Q: A tryptophan sits on a strand of this site, with a helix and several loops making up much of the surrounding surface. The target is a carboxyltransferase domain-containing protein from a Flavobacteriales bacterium, and the design is a 63-residue minibinder.

Target sequence: MNIEILHPGVSSTIQDLGRLNGLAYGVPKCGAMDPLLLKYGNALVGNPISYPGIELTISGGKFKFLNDGHCAVVGNSLSILLNGVTRLGNQKMEVKKGDVLSVGHLQTRYAYLVTQGRLEADSYWGSFSTYELVQRGGYQGRRLLKGDVLSVKKTPETVQKVNFPVKKELIRVYPGPEFNLFSAHDITHFVSEFFNVSINSNRMGYRLDGKILDSVKNLSIISAGVIPGTIQVPPSGYPIVLMADSPCTGGYPRFAVVHPEDIGSLAQILPGEDVKFIWCYDQDKEV

Starting binder: GLKKAYEKAIEAVKNKDKNAFEDYSKIFSKMRDKFKAKGDTEGLEKLFSYFNEFIIAKWKVFR

Folding the sequences together gives this model.
Amino acid sequence: MNIEILHPGVSSTIQDLGRLNGLAYGVPKCGAMDPLLLKYGNALVGNPISYPGIELTISGGKFKFLNDGHCAVVGNSLSILLNGVTRLGNQKMEVKKGDVLSVGHLQTRYAYLVTQGRLEADSYWGSFSTYELVQRGGYQGRRLLKGDVLSVKKTPETVQKVNFPVKKELIRVYPGPEFNLFSAHDITHFVSEFFNVSINSNRMGYRLDGKILDSVKNLSIISAGVIPGTIQVPPSGYPIVLMADSPCTGGYPRFAVVHPEDIGSLAQILPGEDVKFIWCYDQDKEV
Amino acid sequence: GLKKAYEKAIEAVKNKDKNAFEDYSKIFSKMRDKFKAKGDTEGLEKLFSYFNEFIIAKWKVFR
Repeated sequence: MNIEILHPGVSSTIQDLGRLNGLAYGVPKCGAMDPLLLKYGNALVGNPISYPGIELTISGGKFKFLNDGHCAVVGNSLSILLNGVTRLGNQKMEVKKGDVLSVGHLQTRYAYLVTQGRLEADSYWGSFSTYELVQRGGYQGRRLLKGDVLSVKKTPETVQKVNFPVKKELIRVYPGPEFNLFSAHDITHFVSEFFNVSINSNRMGYRLDGKILDSVKNLSIISAGVIPGTIQVPPSGYPIVLMADSPCTGGYPRFAVVHPEDIGSLAQILPGEDVKFIWCYDQDKEV
Repeated sequence: GLKKAYEKAIEAVKNKDKNAFEDYSKIFSKMRDKFKAKGDTEGLEKLFSYFNEFIIAKWKVFR
């Protein structure tokens, strides 16, 4: 099945679950900002959960199907038209040659268009995810443009049950490596009030506007490895959550790490909207 | 102990006491310092577990 991009929306990129082995070599993971939502979309269309999809950002786009096939648009409170007729999101739908799919303004930050079969894309460090900064992966290492034609290789359907990821109101965080250098005041107040996700936030990082963490004004650390979900605190005291495209190293105290299951809920928060955190103190759990 | 301090804090939240957070945060700070000094990781886990339940309760009441 081939798909022509009639309108790319604000930003549409090919993403899978990211690259696993690049961090040791300074290559960011990248991948879907909401990995659970991409997994859900793949499961709906009978794909392996690791297959790439098209990540839609802030607003969707317009896609012309050049062949028959199946797809799904997954996200929160979606506005979808197929040939001008309203369709429901979060379900598999059949498309015919010549059909035009329109995805409107998103109610949360990210949605995914997934197709039955494997979306063909450039591989970089074992992942099809777009790393736009260095022009690798995805579709020619860049966001999609009007006139781009994507190819989907038909593959056998698989059965994987993945539930729709319920949006979390409270984002769970684990203590970070430098957590114990922060005052009890900073620790307790981090969860006492909400923060505002900066209007300048993107796939690299989300700055949290609100009460600063001021115990770090005199802290310095040697540059160290960081992962997506790490919350760093620069001298300004405004926490920064490192996201999918973030660098693999940083020089600021690592206050906390977002729970892997909650990264998608955090990512879905629109610029200028509020976020609330809760501590998850269990040193034996993932990250 | 930990449980008694938590139960008092939860009662303060249920009574819509505006000082509930600040009062329990002071207790949290003292207990955290004590458990860190002793290397008592089980005490720290319980302290955070109780504090998390308090924060969830606070958000439900003061939303």

How do they meet?

A: All structures and binding outcomes here come from computation, with none measured. The binder's second helix lies along the target's helical stretch around Thr188. Its third helix reaches the target's tryptophan, Trp279, and the nearby loops.

Q: What does I27V do in the second helix?

A: Predicted affinity rises, and this design becomes the current lead. Neither isoleucine nor the smaller valine keeps a steady contact with the target, so the contacts do not explain the gain.

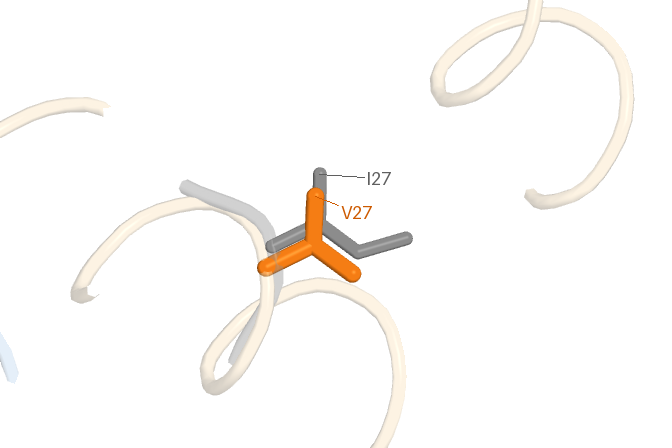
I27V has no target residue near enough to draw; close-ups show the old side chain in gray, the new one in orange and target residues in blue. Here and below, any dashes link polar atoms that lie close in one sampled model; only those that persist from model to model count as bonds in the text.

Q: And adding K36L, further along that helix?

A: It scores above the current lead and is carried forward. Lysine and the uncharged leucine both only graze the target's Asn180. Elsewhere, binder Ser25 gains a hydrogen bond to target Thr188, and binder Arg63 no longer sits near the like charge of target Lys276, so the benefit may be indirect.

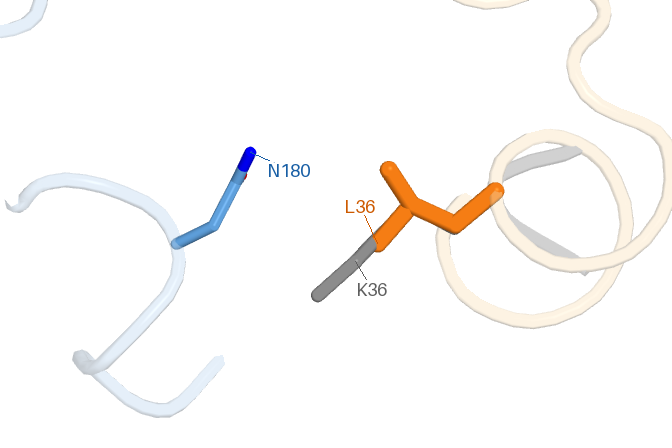
K36L is shown beside target Asn180.

Q: What about F28Q, in the middle of the same helix?

A: The design ranks far lower, and the current lead stands. Binder Phe28 rests against Ile187 and Thr188 on the target's helix, whereas the glutamine variant has no reliably predicted placement. A polar amide is probably a poor substitute for a ring covering these side chains.

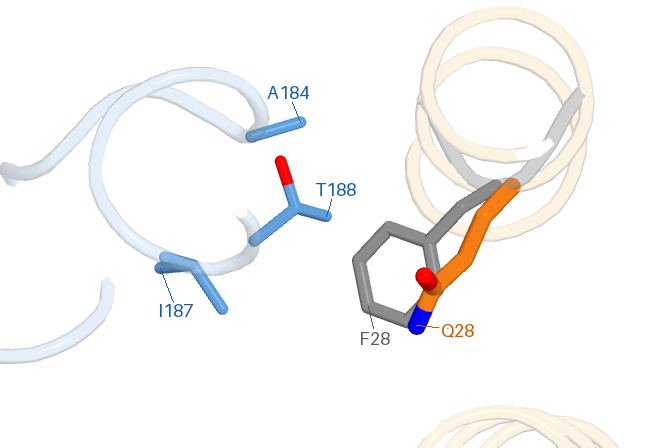
F28Q is laid onto the earlier design's pose, with target Ala184, Ile187 and Thr188.

Q: How does K58Y fare in the third helix?

A: It is predicted to impair binding severely, so lysine stays. Binder Lys58 donates a hydrogen bond to the backbone of target Ser192. With tyrosine, no convincing arrangement of the complex emerges, which suggests that a rigid ring cannot stand in for a flexible chain tipped with an amine.

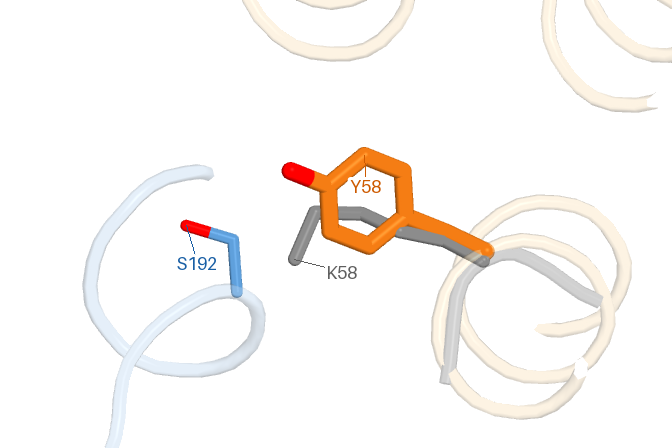
K58Y is superimposed on the earlier design's pose, next to target Ser192.

Q: What happens with R32Y, back in the second helix?

A: This replacement is predicted to improve binding, and it joins I27V and K36L in the current lead. Binder Arg32 hydrogen-bonds to target Asn180 and lies against Ile187. Tyrosine keeps both interactions and also covers target Ala184, although binder Ser25 and Ile55 stop packing against target Thr188 and Ser192, respectively. A ring with a hydroxyl plausibly suits this patch, where nonpolar side chains adjoin an amide.

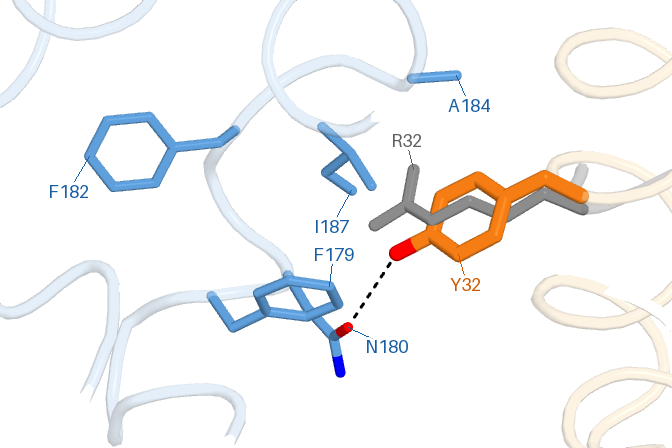
R32Y appears among target Phe179, Asn180, Phe182, Ala184 and Ile187.

Q: E45A removes a negative charge from the third helix. What follows?

A: Predicted affinity is about unchanged, and the replacement is not kept. Binder Glu45 leans on Tyr281 in a target loop, close to the similarly charged Asp282. Alanine still touches Tyr281 and adds target Gln283, while binder Tyr32 picks up target Phe179. The neighboring negative charges apparently cost little.

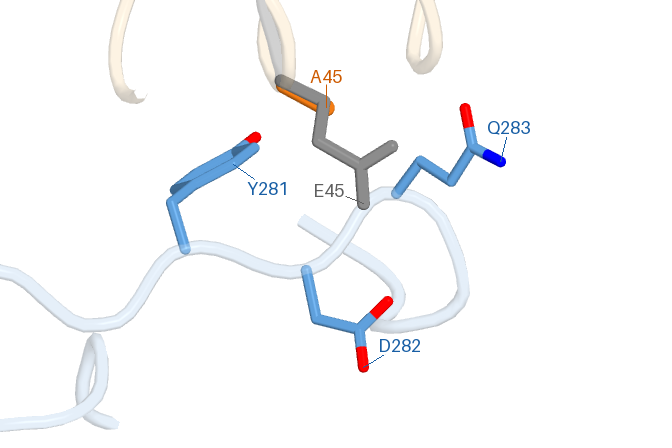
E45A is shown with target Tyr281, Asp282 and Gln283.

Q: And W59R, near the end of that helix?

A: Predicted affinity falls sharply, leaving the current lead in place. Binder Trp59 spreads over target Ser192, Glu193, Phe194 and Lys276. The arginine variant docks differently, with Arg59 against target Tyr281 and in a salt bridge with Asp282. That new pairing does not seem to make up for losing the broad ring and the original fit.

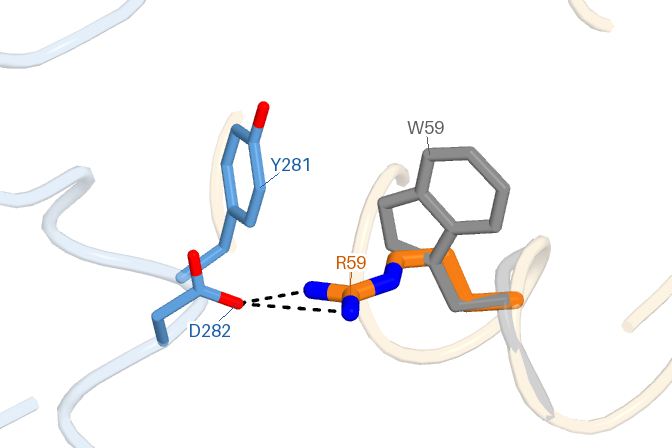
W59R is shown with the old binder laid onto the new pose, near target Tyr281 and Asp282.

Q: What does I56M do, a turn earlier?

A: It ranks about level with the current lead, which keeps isoleucine. Both side chains touch Ile278 on the target's strand, though in the variant binder Trp59 loses contact with target Phe194. Either a branched or a flexible hydrophobic chain appears adequate here.

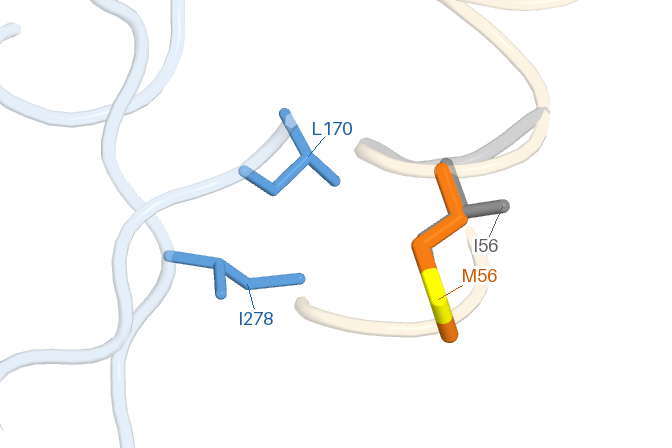
I56M appears beside target Leu170 and Ile278.

Q: How does W59V compare?

A: It scores far below the current lead and is dropped. Valine retains only the contact with target Lys276, giving up Ser192, Glu193 and Phe194. Binder Lys58 also loses its hydrogen bond to the target backbone, although binder Tyr32 gains target Phe179. Taken with the arginine result, this suggests that the position depends on tryptophan's large, flat surface.

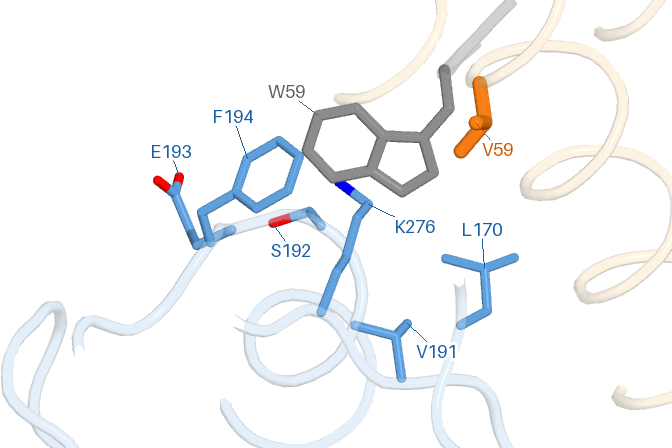
W59V is shown with target Leu170, Val191, Ser192, Glu193, Phe194 and Lys276.

Q: What about F48M, also in the third helix?

A: The design ranks much lower, so phenylalanine remains. Binder Phe48 nestles among target Phe179, Ile187, Trp279 and Tyr281, and methionine reaches all but Phe179. Packing shifts elsewhere, with both gains and losses, and binder Glu22 and Ser25 lose their hydrogen bonds to target His189 and Thr188. This largely aromatic pocket probably prefers a ring to a flexible chain.

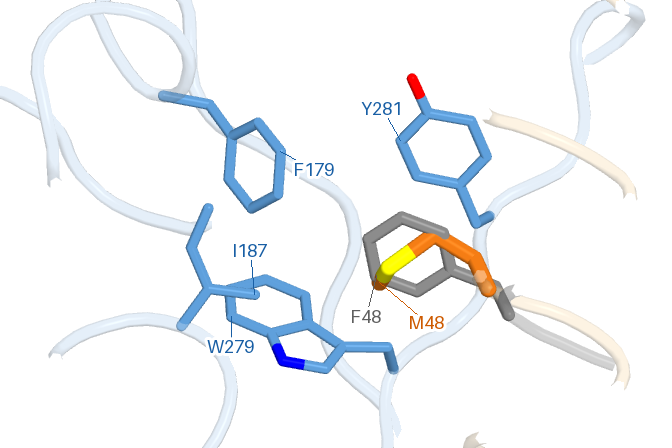
F48M sits among target Phe179, Ile187, Trp279 and Tyr281.

Q: Where does E45P rank?

A: About even with the current lead, and it is not adopted. Proline keeps the glutamate's contact with target Tyr281 and touches Asp282 without bringing a like charge, while binder Ile55 regains target Ser192. Proline often disrupts helices, but may be tolerated this near the start of one. As with alanine, removing the charge brings no clear benefit.

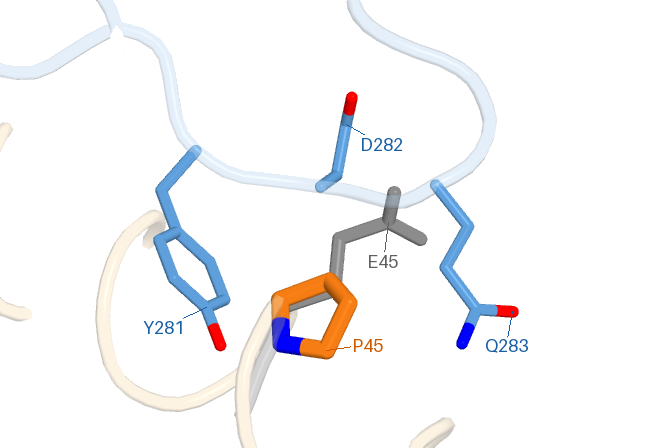
E45P is drawn with target Tyr281, Asp282 and Gln283.

Q: What does K58Y do now that the binder carries Tyr32?

A: Predicted affinity again falls steeply, and Lys58 is retained. This time there is a pose to inspect: tyrosine merely brushes target Ser192, where lysine makes its backbone hydrogen bond. Binder Tyr32 gains contact with target Phe179, but the missing bond likely matters more.

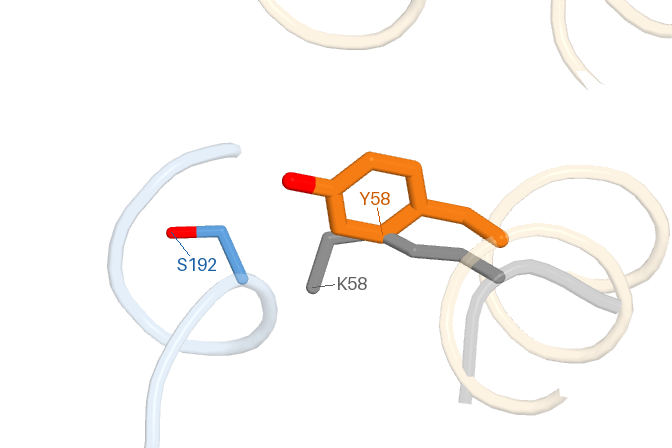
K58Y is shown next to target Ser192.

Q: And F21W, early in the second helix?

A: It is predicted to impair binding greatly and is left out. Both rings lie against target Thr188, His189 and Ser192, but with tryptophan the hydrogen bonds from binder Glu22 to target His189 and from binder Ser25 to target Thr188 disappear. The bulkier ring may nudge its neighbors out of bonding position.

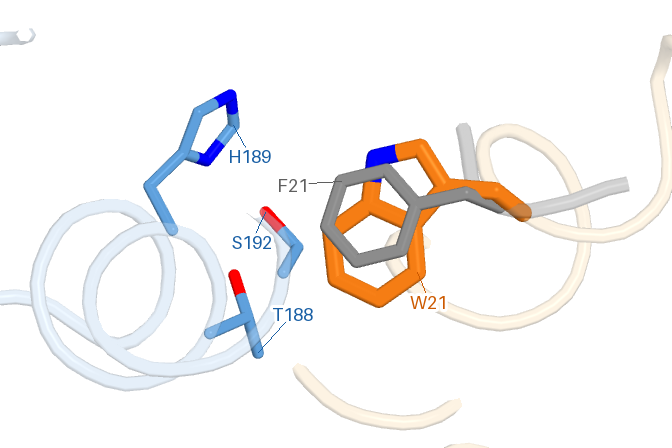
F21W appears with target Thr188, His189 and Ser192.

Q: What comes of K58G?

A: This design scores far below the current lead, which is unchanged. Glycine has no side chain to reach the backbone of target Ser192, and the binder cannot be placed with confidence. It may also loosen the helix, but loss of lysine's hydrogen bond is the explanation that fits tyrosine too.

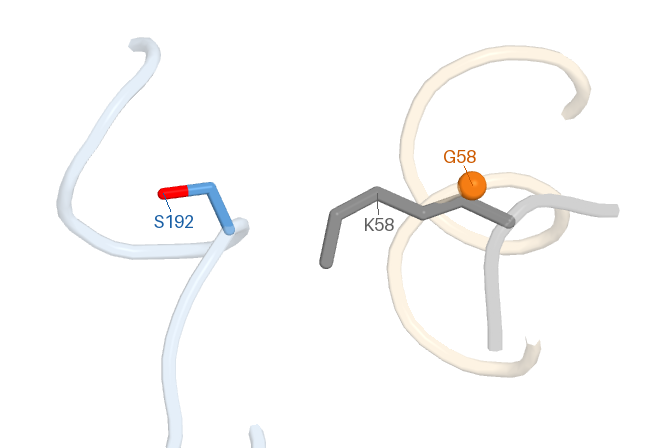
K58G is overlaid on the earlier design's pose, beside target Ser192.

Q: How does F48W do?

A: Predicted affinity falls a long way, so Phe48 stays. No dependable pose remains to compare with phenylalanine's fit against target Phe179, Ile187, Trp279 and Tyr281. Tryptophan may be too large, and together with methionine it points to a pocket selective for both size and shape.

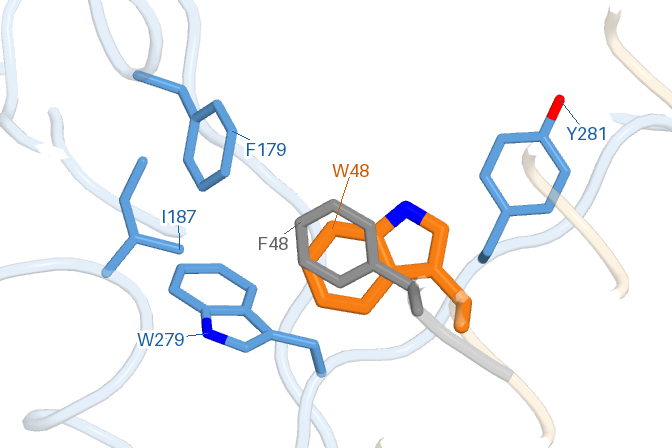
F48W is laid onto the earlier design's pose, among target Phe179, Ile187, Trp279 and Tyr281.

Q: What is the effect of I55W in the third helix?

A: It ranks far lower and is not kept. Binder Ile55 sits against target Val191, while the tryptophan variant's placement is uncertain. A space suited to a compact aliphatic chain probably has no room for a double ring.

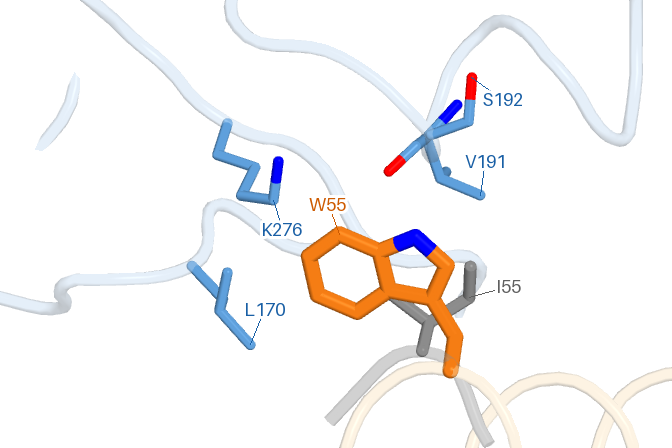
I55W is superimposed on the earlier design's pose, with target Leu170, Val191, Ser192 and Lys276.

Q: Which design ranks highest overall?

A: The one carrying I27V, K36L and R32Y. It scores far above the starting binder, and its interface is predicted with confidence.

Its sequence: GLKKAYEKAIEAVKNKDKNAFEDYSKVFSKMYDKFLAKGDTEGLEKLFSYFNEFIIAKWKVFR

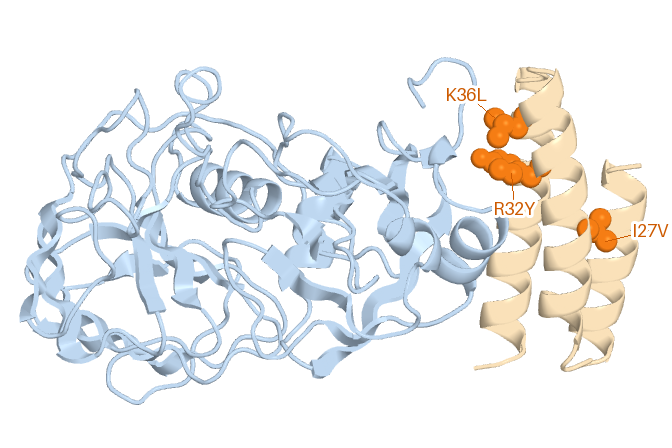
The whole final complex shows the target in pale blue and the binder in pale orange, with side chains that differ from the start as orange spheres.

Q: So what does this target want from a binder?

A: The predictions favor closely fitted hydrophobic side chains bordered by hydrogen bonds. On the binder's second helix, that means Phe21 and Phe28 against the target's helix, with Tyr32 combining packing and a bond to target Asn180. On the third, it means Phe48 in the aromatic pocket beside target Trp279, a compact Ile55 on target Val191, Lys58 reaching the backbone of target Ser192, and a broad Trp59 across the adjoining loop.

Binder Val27 and Leu36 are favored despite little or no target contact, while positions 45 and 56 tolerate the replacements tried. The predictions argue against enlarging binder positions 21, 48 or 55 to tryptophan, giving up the rings at 28, 48 or 59, or sacrificing the hydrogen bond from Lys58.